Biochemist: The target is 50S ribosomal protein L6 from a Candidatus Woesearchaeota archaeon: MKSDIKEEIEIPEGVEVSVAGSTIIVSCGGNRAERRFTYPKVSVGKNGNSIVFSSKKATKREKMMINTFKAHLRNMFRGVKDGYVYRLMICSSHFPMSVSVDNEEVVIKNFLGEKIPRKTRIVNSTKVSIEGNIIVIKSHEKERAGEMAGRIEKMTNIKGRDRRVFQDGCYIIDKAGKTIR

The starting binder is a nanobody: QVQLVESGGGVVQPGRSLRLSCAASGSGFIVLMMGWYRQAPGKQRELVASIPMRTGGTNYADSVKGRFTISRDNSKNTMYLQMNSLKPEDTAVYYCYALVRYRDSSDPRELYLYWGQGTQVTVSS

Structure prediction before any mutation:
Amino acid sequence: MKSDIKEEIEIPEGVEVSVAGSTIIVSCGGNRAERRFTYPKVSVGKNGNSIVFSSKKATKREKMMINTFKAHLRNMFRGVKDGYVYRLMICSSHFPMSVSVDNEEVVIKNFLGEKIPRKTRIVNSTKVSIEGNIIVIKSHEKERAGEMAGRIEKMTNIKGRDRRVFQDGCYIIDKAGKTIR
Amino acid sequence: QVQLVESGGGVVQPGRSLRLSCAASGSGFIVLMMGWYRQAPGKQRELVASIPMRTGGTNYADSVKGRFTISRDNSKNTMYLQMNSLKPEDTAVYYCYALVRYRDSSDPRELYLYWGQGTQVTVSS
Repeated sequence: MKSDIKEEIEIPEGVEVSVAGSTIIVSCGGNRAERRFTYPKVSVGKNGNSIVFSSKKATKREKMMINTFKAHLRNMFRGVKDGYVYRLMICSSHFPMSVSVDNEEVVIKNFLGEKIPRKTRIVNSTKVSIEGNIIVIKSHEKERAGEMAGRIEKMTNIKGRDRRVFQDGCYIIDKAGKTIR
Repeated sequence: QVQLVESGGGVVQPGRSLRLSCAASGSGFIVLMMGWYRQAPGKQRELVASIPMRTGGTNYADSVKGRFTISRDNSKNTMYLQMNSLKPEDTAVYYCYALVRYRDSSDPRELYLYWGQGTQVTVSS
């Protein structure tokens, strides 16, 4: 049985949303996310303080897609309000390594006594800061924060050595608010 | 399960000394590194000192070099911070931390960070 459907998601307090065609842009406190919500027979719009997904003569497919879109939009709201945070611990044994951010790069000096610094470019839409021996990565996109964390961890990869013996490195200790055991 | 128990904080006059300790209790883990952070009111948390378990190669913040000494008793999984020539600027809550690996872990890069609950150090006349 086909019927018209109209589903609303209320915009959280402090969050700004704009709709341009099928693209929704969400912002809060300087954090920004955008996503295209495109599907045949599904329309997106803004009605007061709500985002509306609608479909005329909708089938089960359109309803399922609208539910998926609502879930994605809710995740975008959470992402811009709270952000996604990864943390790494700087662990060194004999040679104290120095980790810094310079010219949109993460720079590691004196890793295992190496004279040439190791460097990697900061992933777009991520912010990296150093708090003592903790590296803090923030992004409103979970995948980008994770990519940045992985790059830093791999910068201290030790080839041909037993990791249980050579423990120097940068290690992920917090994944998007979930502490790793 | 790892638990960190701090002790040794208190109120002292400038120029005096305090000794903090932090014991890591529990079983089934290896402590890779221990250290101290501190947080003064209205300020960001800062690293004070750290000590890698295997080598003992200590690291200190510039603000405490020459005055603070970190040490470790491996037999007790306990770390100490000797704080000499204390200044009012050293007033803060001091948090110990420990970075551990569980002995049954299949991935040596899977490490866990634990924090103590903090101990207050106050330096005032």

Numbering runs sequentially along each chain, with no antibody scheme. Where does the nanobody sit?

Structural biologist: Over the target's strand residues Met89, Cys91, Ile134 and Tyr171, and loops carrying Ser93, Asn133, Arg164, Gln167 and Ile173. All structures and binding changes here are computed, with nothing measured in the lab. Substitutions are always in the nanobody, and the residues they touch are the target's. Each mutant is made from, and compared with, the best design so far, the reference.

Biochemist: Leu99 in CDR3 rests on target Met89 and Cys91. Is Leu99 to Ile neutral for binding?

Structural biologist: No, it's predicted to be highly detrimental, with no reliable placement of the nanobody. Isoleucine is equally hydrophobic but branches nearer the backbone, so shape probably matters here.

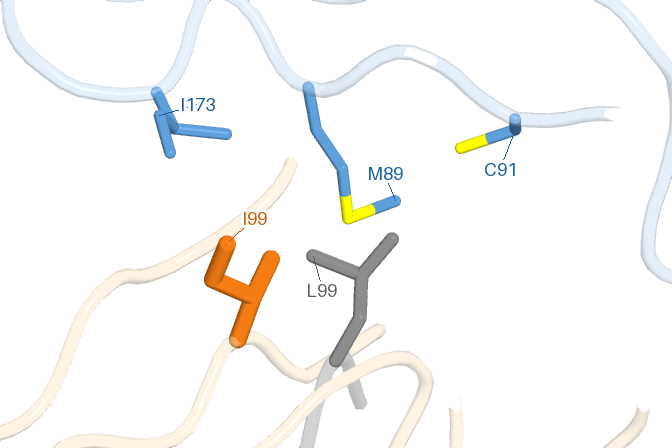
Leu99 to Ile near Met89, Cys91 and Ile173, with the old side chain gray, the new orange and target residues blue. Dashes in these pictures mark polar contacts in a single prediction; the text follows the consensus of the predictions, so the two can differ.

Biochemist: At the base of CDR3, Tyr97 lies against target Met89 and hydrogen-bonds to Asn133. Further along, Arg101 touches target Arg164. I'm worried about Tyr97 to Phe with Arg101 to Trp. Should I be?

Structural biologist: Yes, predicted binding worsens sharply, and the pose is uncertain. Phenylalanine lacks the hydroxyl for that bond and tryptophan is bulky, but either could be responsible.

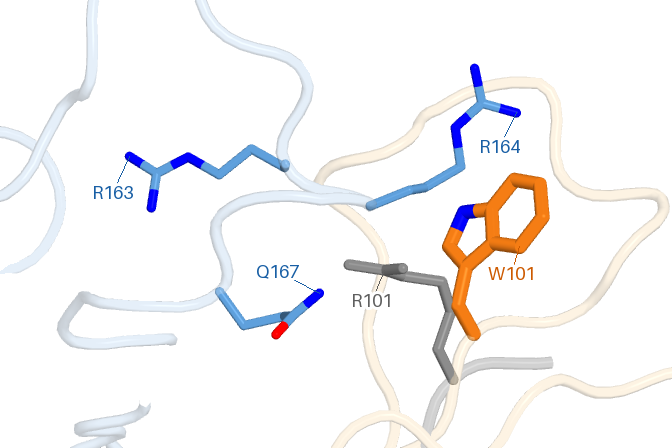
Arg101 to Trp beside target Arg163, Arg164 and Gln167.

Biochemist: What's your verdict on Arg101 to His alone, given the like charge on target Arg164: help, hindrance or neither?

Structural biologist: A large predicted hindrance, with no dependable pose. Easing the repulsion sounds useful, but arginine's long side chain may supply packing that histidine can't.

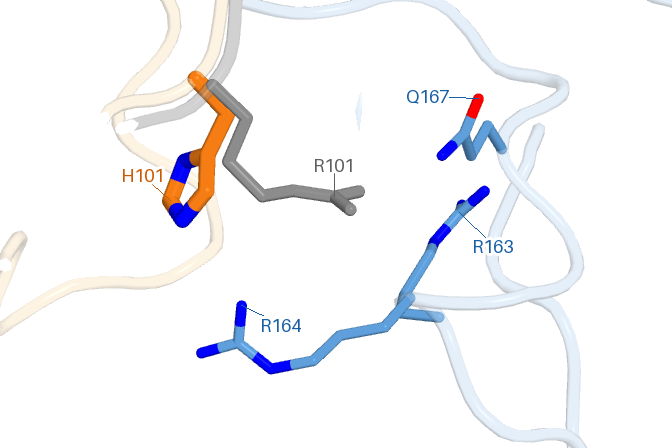
Arg101 to His, overlaid on the reference pose, near target Arg163, Arg164 and Gln167.

Biochemist: Is Tyr97 to Ser with Tyr112 to Gln neutral? Tyr97 meets target Met89 and Asn133, while Tyr112 in CDR3 has no stable contact.

Structural biologist: No, the model rates it far worse and can't settle on a complex. Serine keeps a hydroxyl but loses the ring and the reach. That's a plausible cause, though Gln112 may contribute.

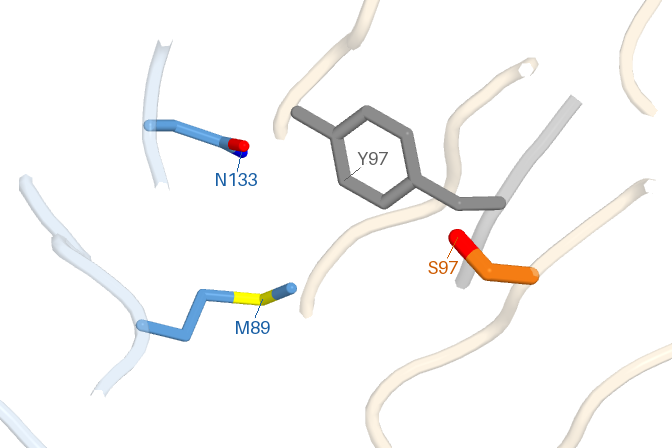
Tyr97 to Ser beside target Met89 and Asn133.

Biochemist: Leu111 in CDR3 leans on target Tyr171. Should I worry about Leu111 to Arg?

Structural biologist: No, it's predicted to enhance binding, and it becomes the reference. Arg111 still packs against Tyr171 and now hydrogen-bonds to it. A long chain with a polar tip seems to suit that aromatic, hydroxyl-bearing partner. The nanobody's Pro52 and Pro108 do lose contact with target Ser92 and Arg163, respectively.

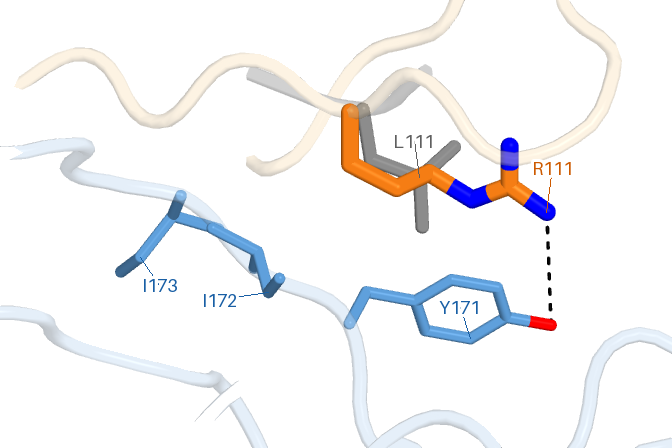
Leu111 to Arg near target Tyr171, Ile172 and Ile173.

Biochemist: Your verdict on Tyr97 to Ile, Leu99 to Ile, Arg101 to Val and Arg109 to Phe, all in CDR3? The first two positions touch target Met89, Tyr97 also bonds to Asn133, Arg101 grazes Arg164, and Arg109 lies against Arg163.

Structural biologist: A major hindrance in the prediction, leaving no trustworthy pose. Ile99 was already costly alone, so this says little about the others.

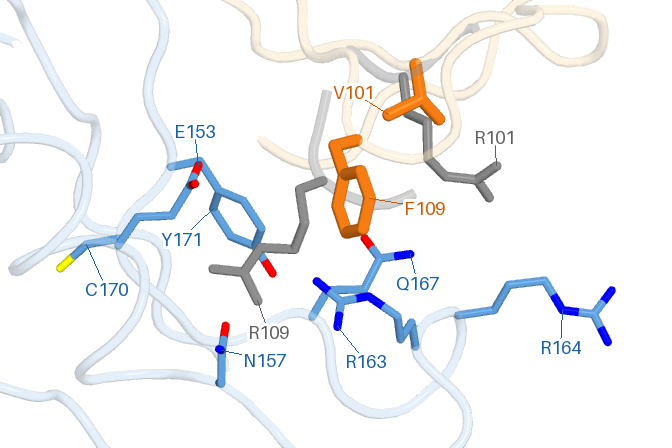
Arg109 to Phe and Arg101 to Val, overlaid on the reference pose, near target Glu153, Arg163, Arg164 and Tyr171.

Biochemist: Leu32 in CDR1 touches target Gln167, and Leu113 in CDR3 covers Met89 and Ile173. Is Leu32 to Gly with Leu113 to Thr neutral?

Structural biologist: No, it's computed to be very detrimental, and the placement is unreliable. Both remove hydrophobic bulk, and threonine may cover Met89 and Ile173 poorly, but the effects aren't separated.

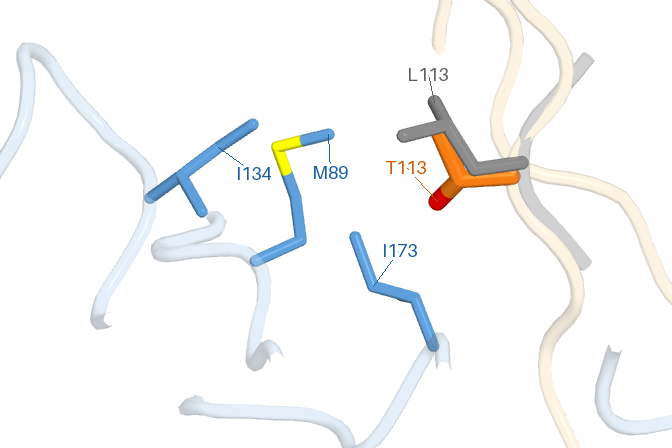
Leu113 to Thr near target Met89, Ile134 and Ile173.

Biochemist: Met33 in CDR1 now sits against target Met89, and Tyr112 still has no regular partner. I'm worried about Met33 to Tyr with Tyr112 to His. Should I be?

Structural biologist: No, predicted binding improves, and both enter the reference. Tyr33 packs against target Cys91 and Ser92 and hydrogen-bonds to Ser93, so a ring with a hydroxyl plausibly suits these small residues. His112 makes no lasting contact, though an indirect effect remains possible.

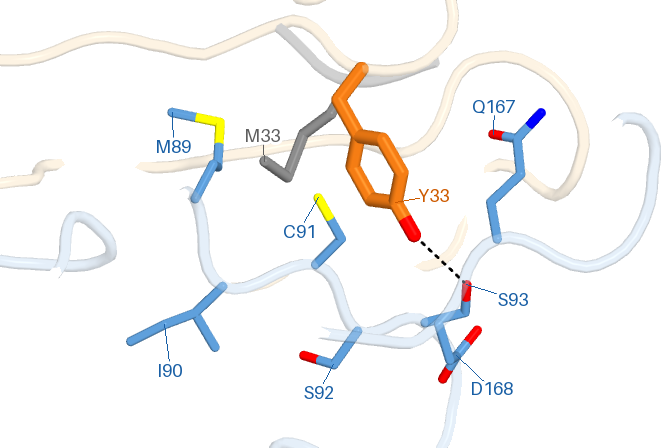
Met33 to Tyr near target Met89, Cys91, Ser92 and Ser93.

Biochemist: Asn59 in CDR2 has no consistent target contact. Does Asn59 to Trp help, hinder or neither?

Structural biologist: It's expected to hinder greatly, and no convincing pose emerges. The contacts don't explain why; perhaps the large ring doesn't fit this arrangement.

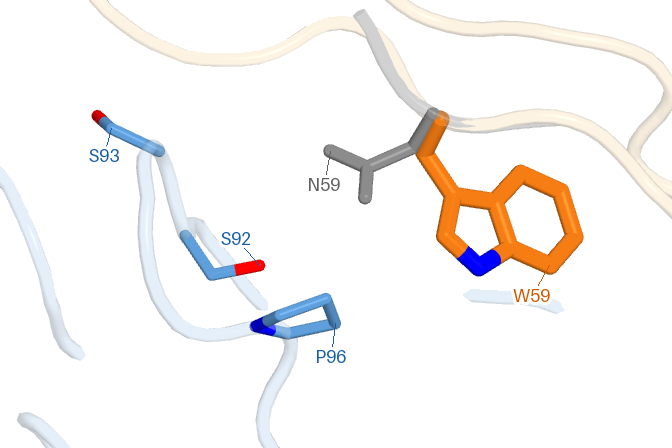
Asn59 to Trp, overlaid on the reference pose, near target Ser92, Ser93 and Pro96.

Biochemist: Take Leu32 to Gln plus, in CDR2, Arg54 to Gly, Thr55 to Asn and Asn59 to His. Leu32 meets target Gln167, Arg54 brushes Val165, Thr55 brushes Ser93, and Asn59 is free. Is that neutral?

Structural biologist: Yes, about neutral in the prediction, so the reference stays. The pose shifts, and Gln32 hydrogen-bonds to the backbone of target Arg164. Gly54 skims Gln167, Asn55 skims Ser93, His94 and Gln167, and His59 stays free. The nanobody's Gly57 gains a backbone bond to Ser93, and its Arg109 reaches Glu153. Gains and losses may cancel.

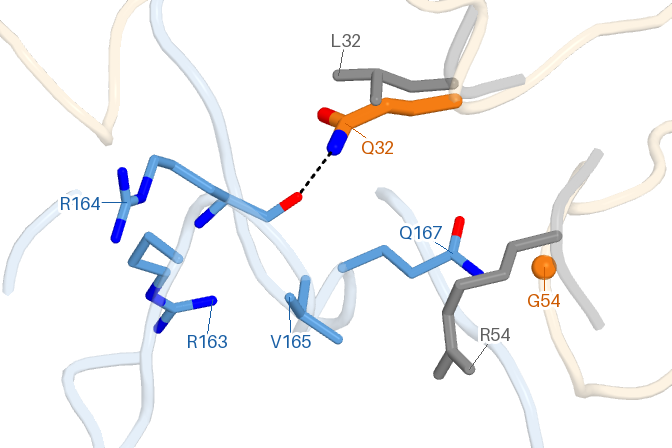
Leu32 to Gln and Arg54 to Gly near target Arg164, Val165 and Gln167.

Biochemist: Tyr33 engages target Cys91, Ser92 and Ser93, and Gly57 in CDR2 just reaches Ser93. Should Tyr33 to Ile with Gly57 to Arg worry me?

Structural biologist: Yes, modelled binding falls steeply, without a well-defined complex. Isoleucine can't make tyrosine's hydrogen bond, and arginine might crowd the target's loop.

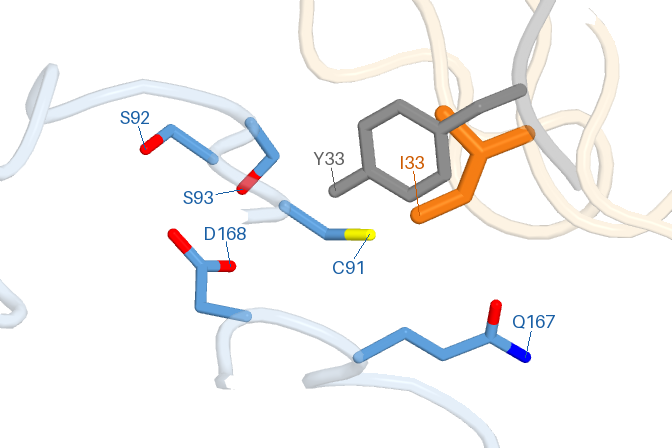
Tyr33 to Ile near target Cys91, Ser92 and Ser93.

Biochemist: And your verdict on Tyr33 to Ile alone, at that same Cys91 to Ser93 stretch?

Structural biologist: A large predicted hindrance, even without Arg57. The nanobody adopts a different pose, with Ile33 against target Met89, Cys91, Tyr171 and Ile173. Those hydrophobic contacts apparently don't replace the ring's packing and its bond to Ser93.

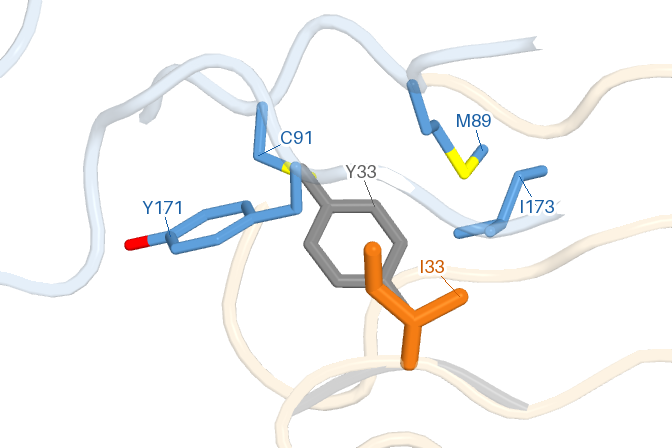
Tyr33 to Ile, with the old binder overlaid on the new pose, near target Met89, Cys91, Tyr171 and Ile173.

Biochemist: Is it neutral to combine Tyr33 to Asn, Ser50 to Ala, Pro108 to Trp and Leu113 to Trp? Besides Tyr33's contacts, Ser50 in CDR2 grazes target Asn133, Pro108 in CDR3 grazes Arg163 and Arg164, and Leu113 covers Met89 and Ile173.

Structural biologist: No, it's predicted to be far worse, with the pose unresolved. Losing the ring at 33 or crowding from either tryptophan could explain it.

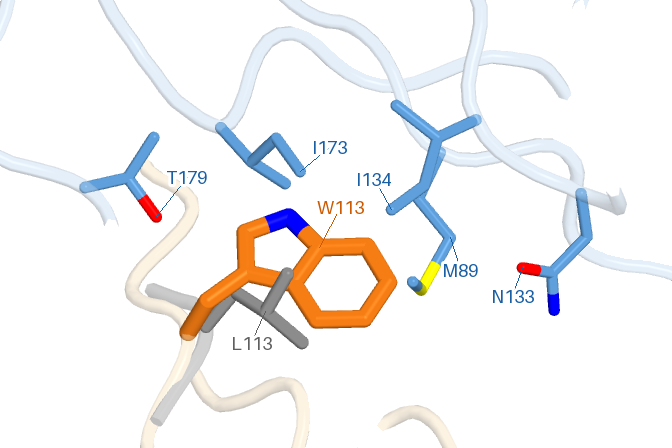
Leu113 to Trp, overlaid on the reference pose, near target Met89, Ile134 and Ile173.

Biochemist: Leu32 touches target Gln167, Pro52 in CDR2 touches Ser93, and Leu99 touches Met89. Arg111 bonds to Tyr171 and the Arg163 backbone. Should I worry about Leu32 to Lys, Pro52 to Gly, Leu99 to Gln and Arg111 to Lys together?

Structural biologist: Yes, computed binding is much poorer, and no credible pose appears. Lysine has fewer hydrogen-bonding options than arginine, and glycine may loosen CDR2, but no single cause is established.

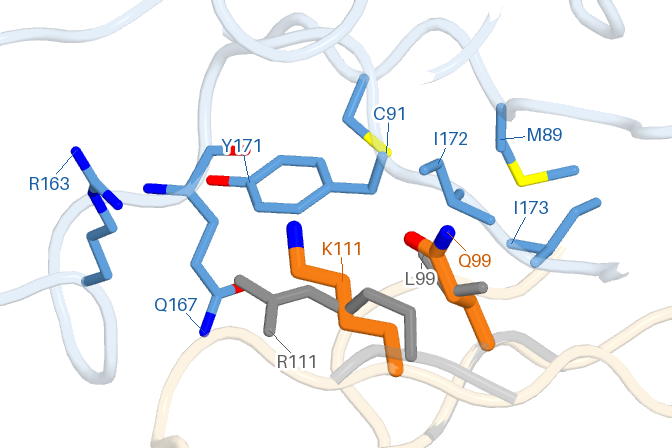
Arg111 to Lys and Leu99 to Gln, overlaid on the reference pose, near target Met89, Arg163 and Tyr171.

Biochemist: Then is Leu99 to Gln alone, against target Met89, a help, a hindrance or neither?

Structural biologist: A strong predicted hindrance. Gln99 still touches Met89, but the nanobody's Leu32 and Arg101 lose their packing with target Gln167 and Arg164. Together with the isoleucine result, this suggests the spot needs both leucine's shape and its nonpolar character.

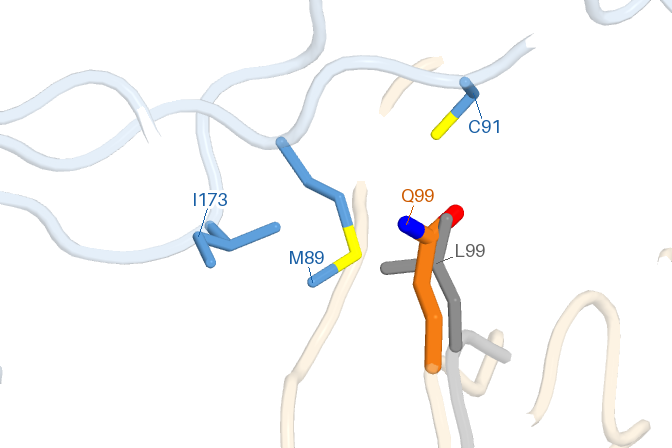
Leu99 to Gln near target Met89, Cys91 and Ile173.

Biochemist: Is Pro52 to Phe with Arg54 to Ser, Asn59 to Trp and Tyr102 to Pro neutral? Pro52 rests on target Ser93 and Arg54 brushes Val165. Neither Asn59 nor CDR3's Tyr102 has a steady partner.

Structural biologist: No, it's predicted to be beneficial, and all four are kept. The pose shifts. Phe52 spreads across target Cys91, Ser92, Ser93, Gln167 and Asp168, Ser54 hydrogen-bonds to Gln167, and Trp59 lies on Ser93 and Pro96. Pro102 has no stable contact.

Elsewhere, the nanobody's Tyr33 gains packing with Met89, Thr55 with Val165, and Arg109 forms a salt bridge with Glu153. Its Leu32 leaves Gln167, and framework Tyr37 loses its bonds to the Glu131 and Asn133 backbones. Trp59 alone was very costly, so its companions may allow a pose that accommodates it. No one substitution can take the credit.

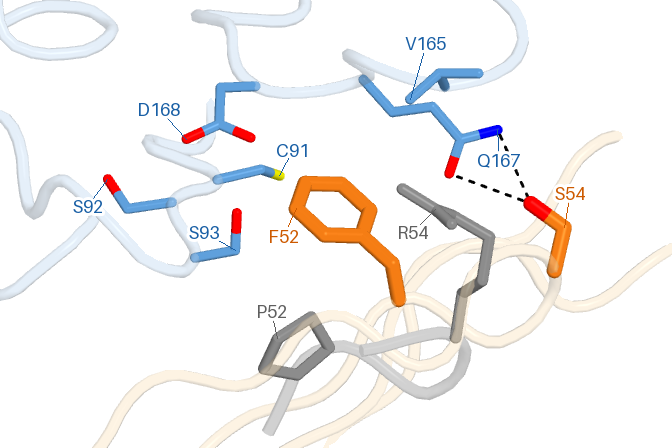
Pro52 to Phe and Arg54 to Ser near target Cys91, Ser93, Val165, Gln167 and Asp168.

Biochemist: Which design comes out best overall?

Structural biologist: That one, predicted to bind far better than the start, with a confidently modelled interface. It carries Tyr33, Phe52, Ser54, Trp59, Pro102, Arg111 and His112.

Its sequence is: QVQLVESGGGVVQPGRSLRLSCAASGSGFIVLYMGWYRQAPGKQRELVASIFMSTGGTWYADSVKGRFTISRDNSKNTMYLQMNSLKPEDTAVYYCYALVRPRDSSDPRERHLYWGQGTQVTVSS

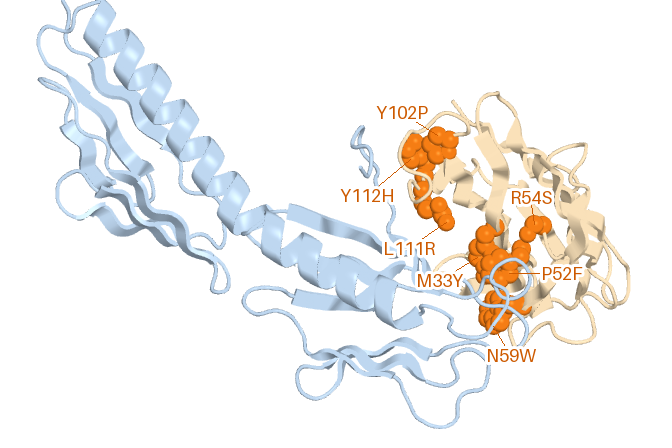
The whole final complex, with the target pale blue, the nanobody pale orange and side chains that differ from the start as orange spheres.

Biochemist: So what does this target want from a binder?

Structural biologist: The predictions favor hydrophobic cover for target Met89, from the nanobody's Tyr33, Tyr97, Leu99 and Leu113, with Leu113 also reaching Ile173. Tyrosine offers a hydrogen bond as well: Tyr97 to target Asn133 and, in the final pose, Tyr33 to the Ser92 backbone. Framework Leu47 rests on target Gly132 and Asn133.

They favor aromatic rings at 52 and 59 over the target's Ser93 loop, with a small polar residue at 54 for Gln167, though only as a set that includes Pro102. Arg109 pairs with target Glu153. Arginine is preferred to leucine at 111, although its final contact is a backbone bond to target Asp174.

They disfavor isoleucine or glutamine at 99, isoleucine at 33, histidine at 101, and tryptophan at 59 on its own. Every mutant that changes Tyr97 or Leu113 also fares badly, but always alongside other substitutions, so the case for keeping those is less direct.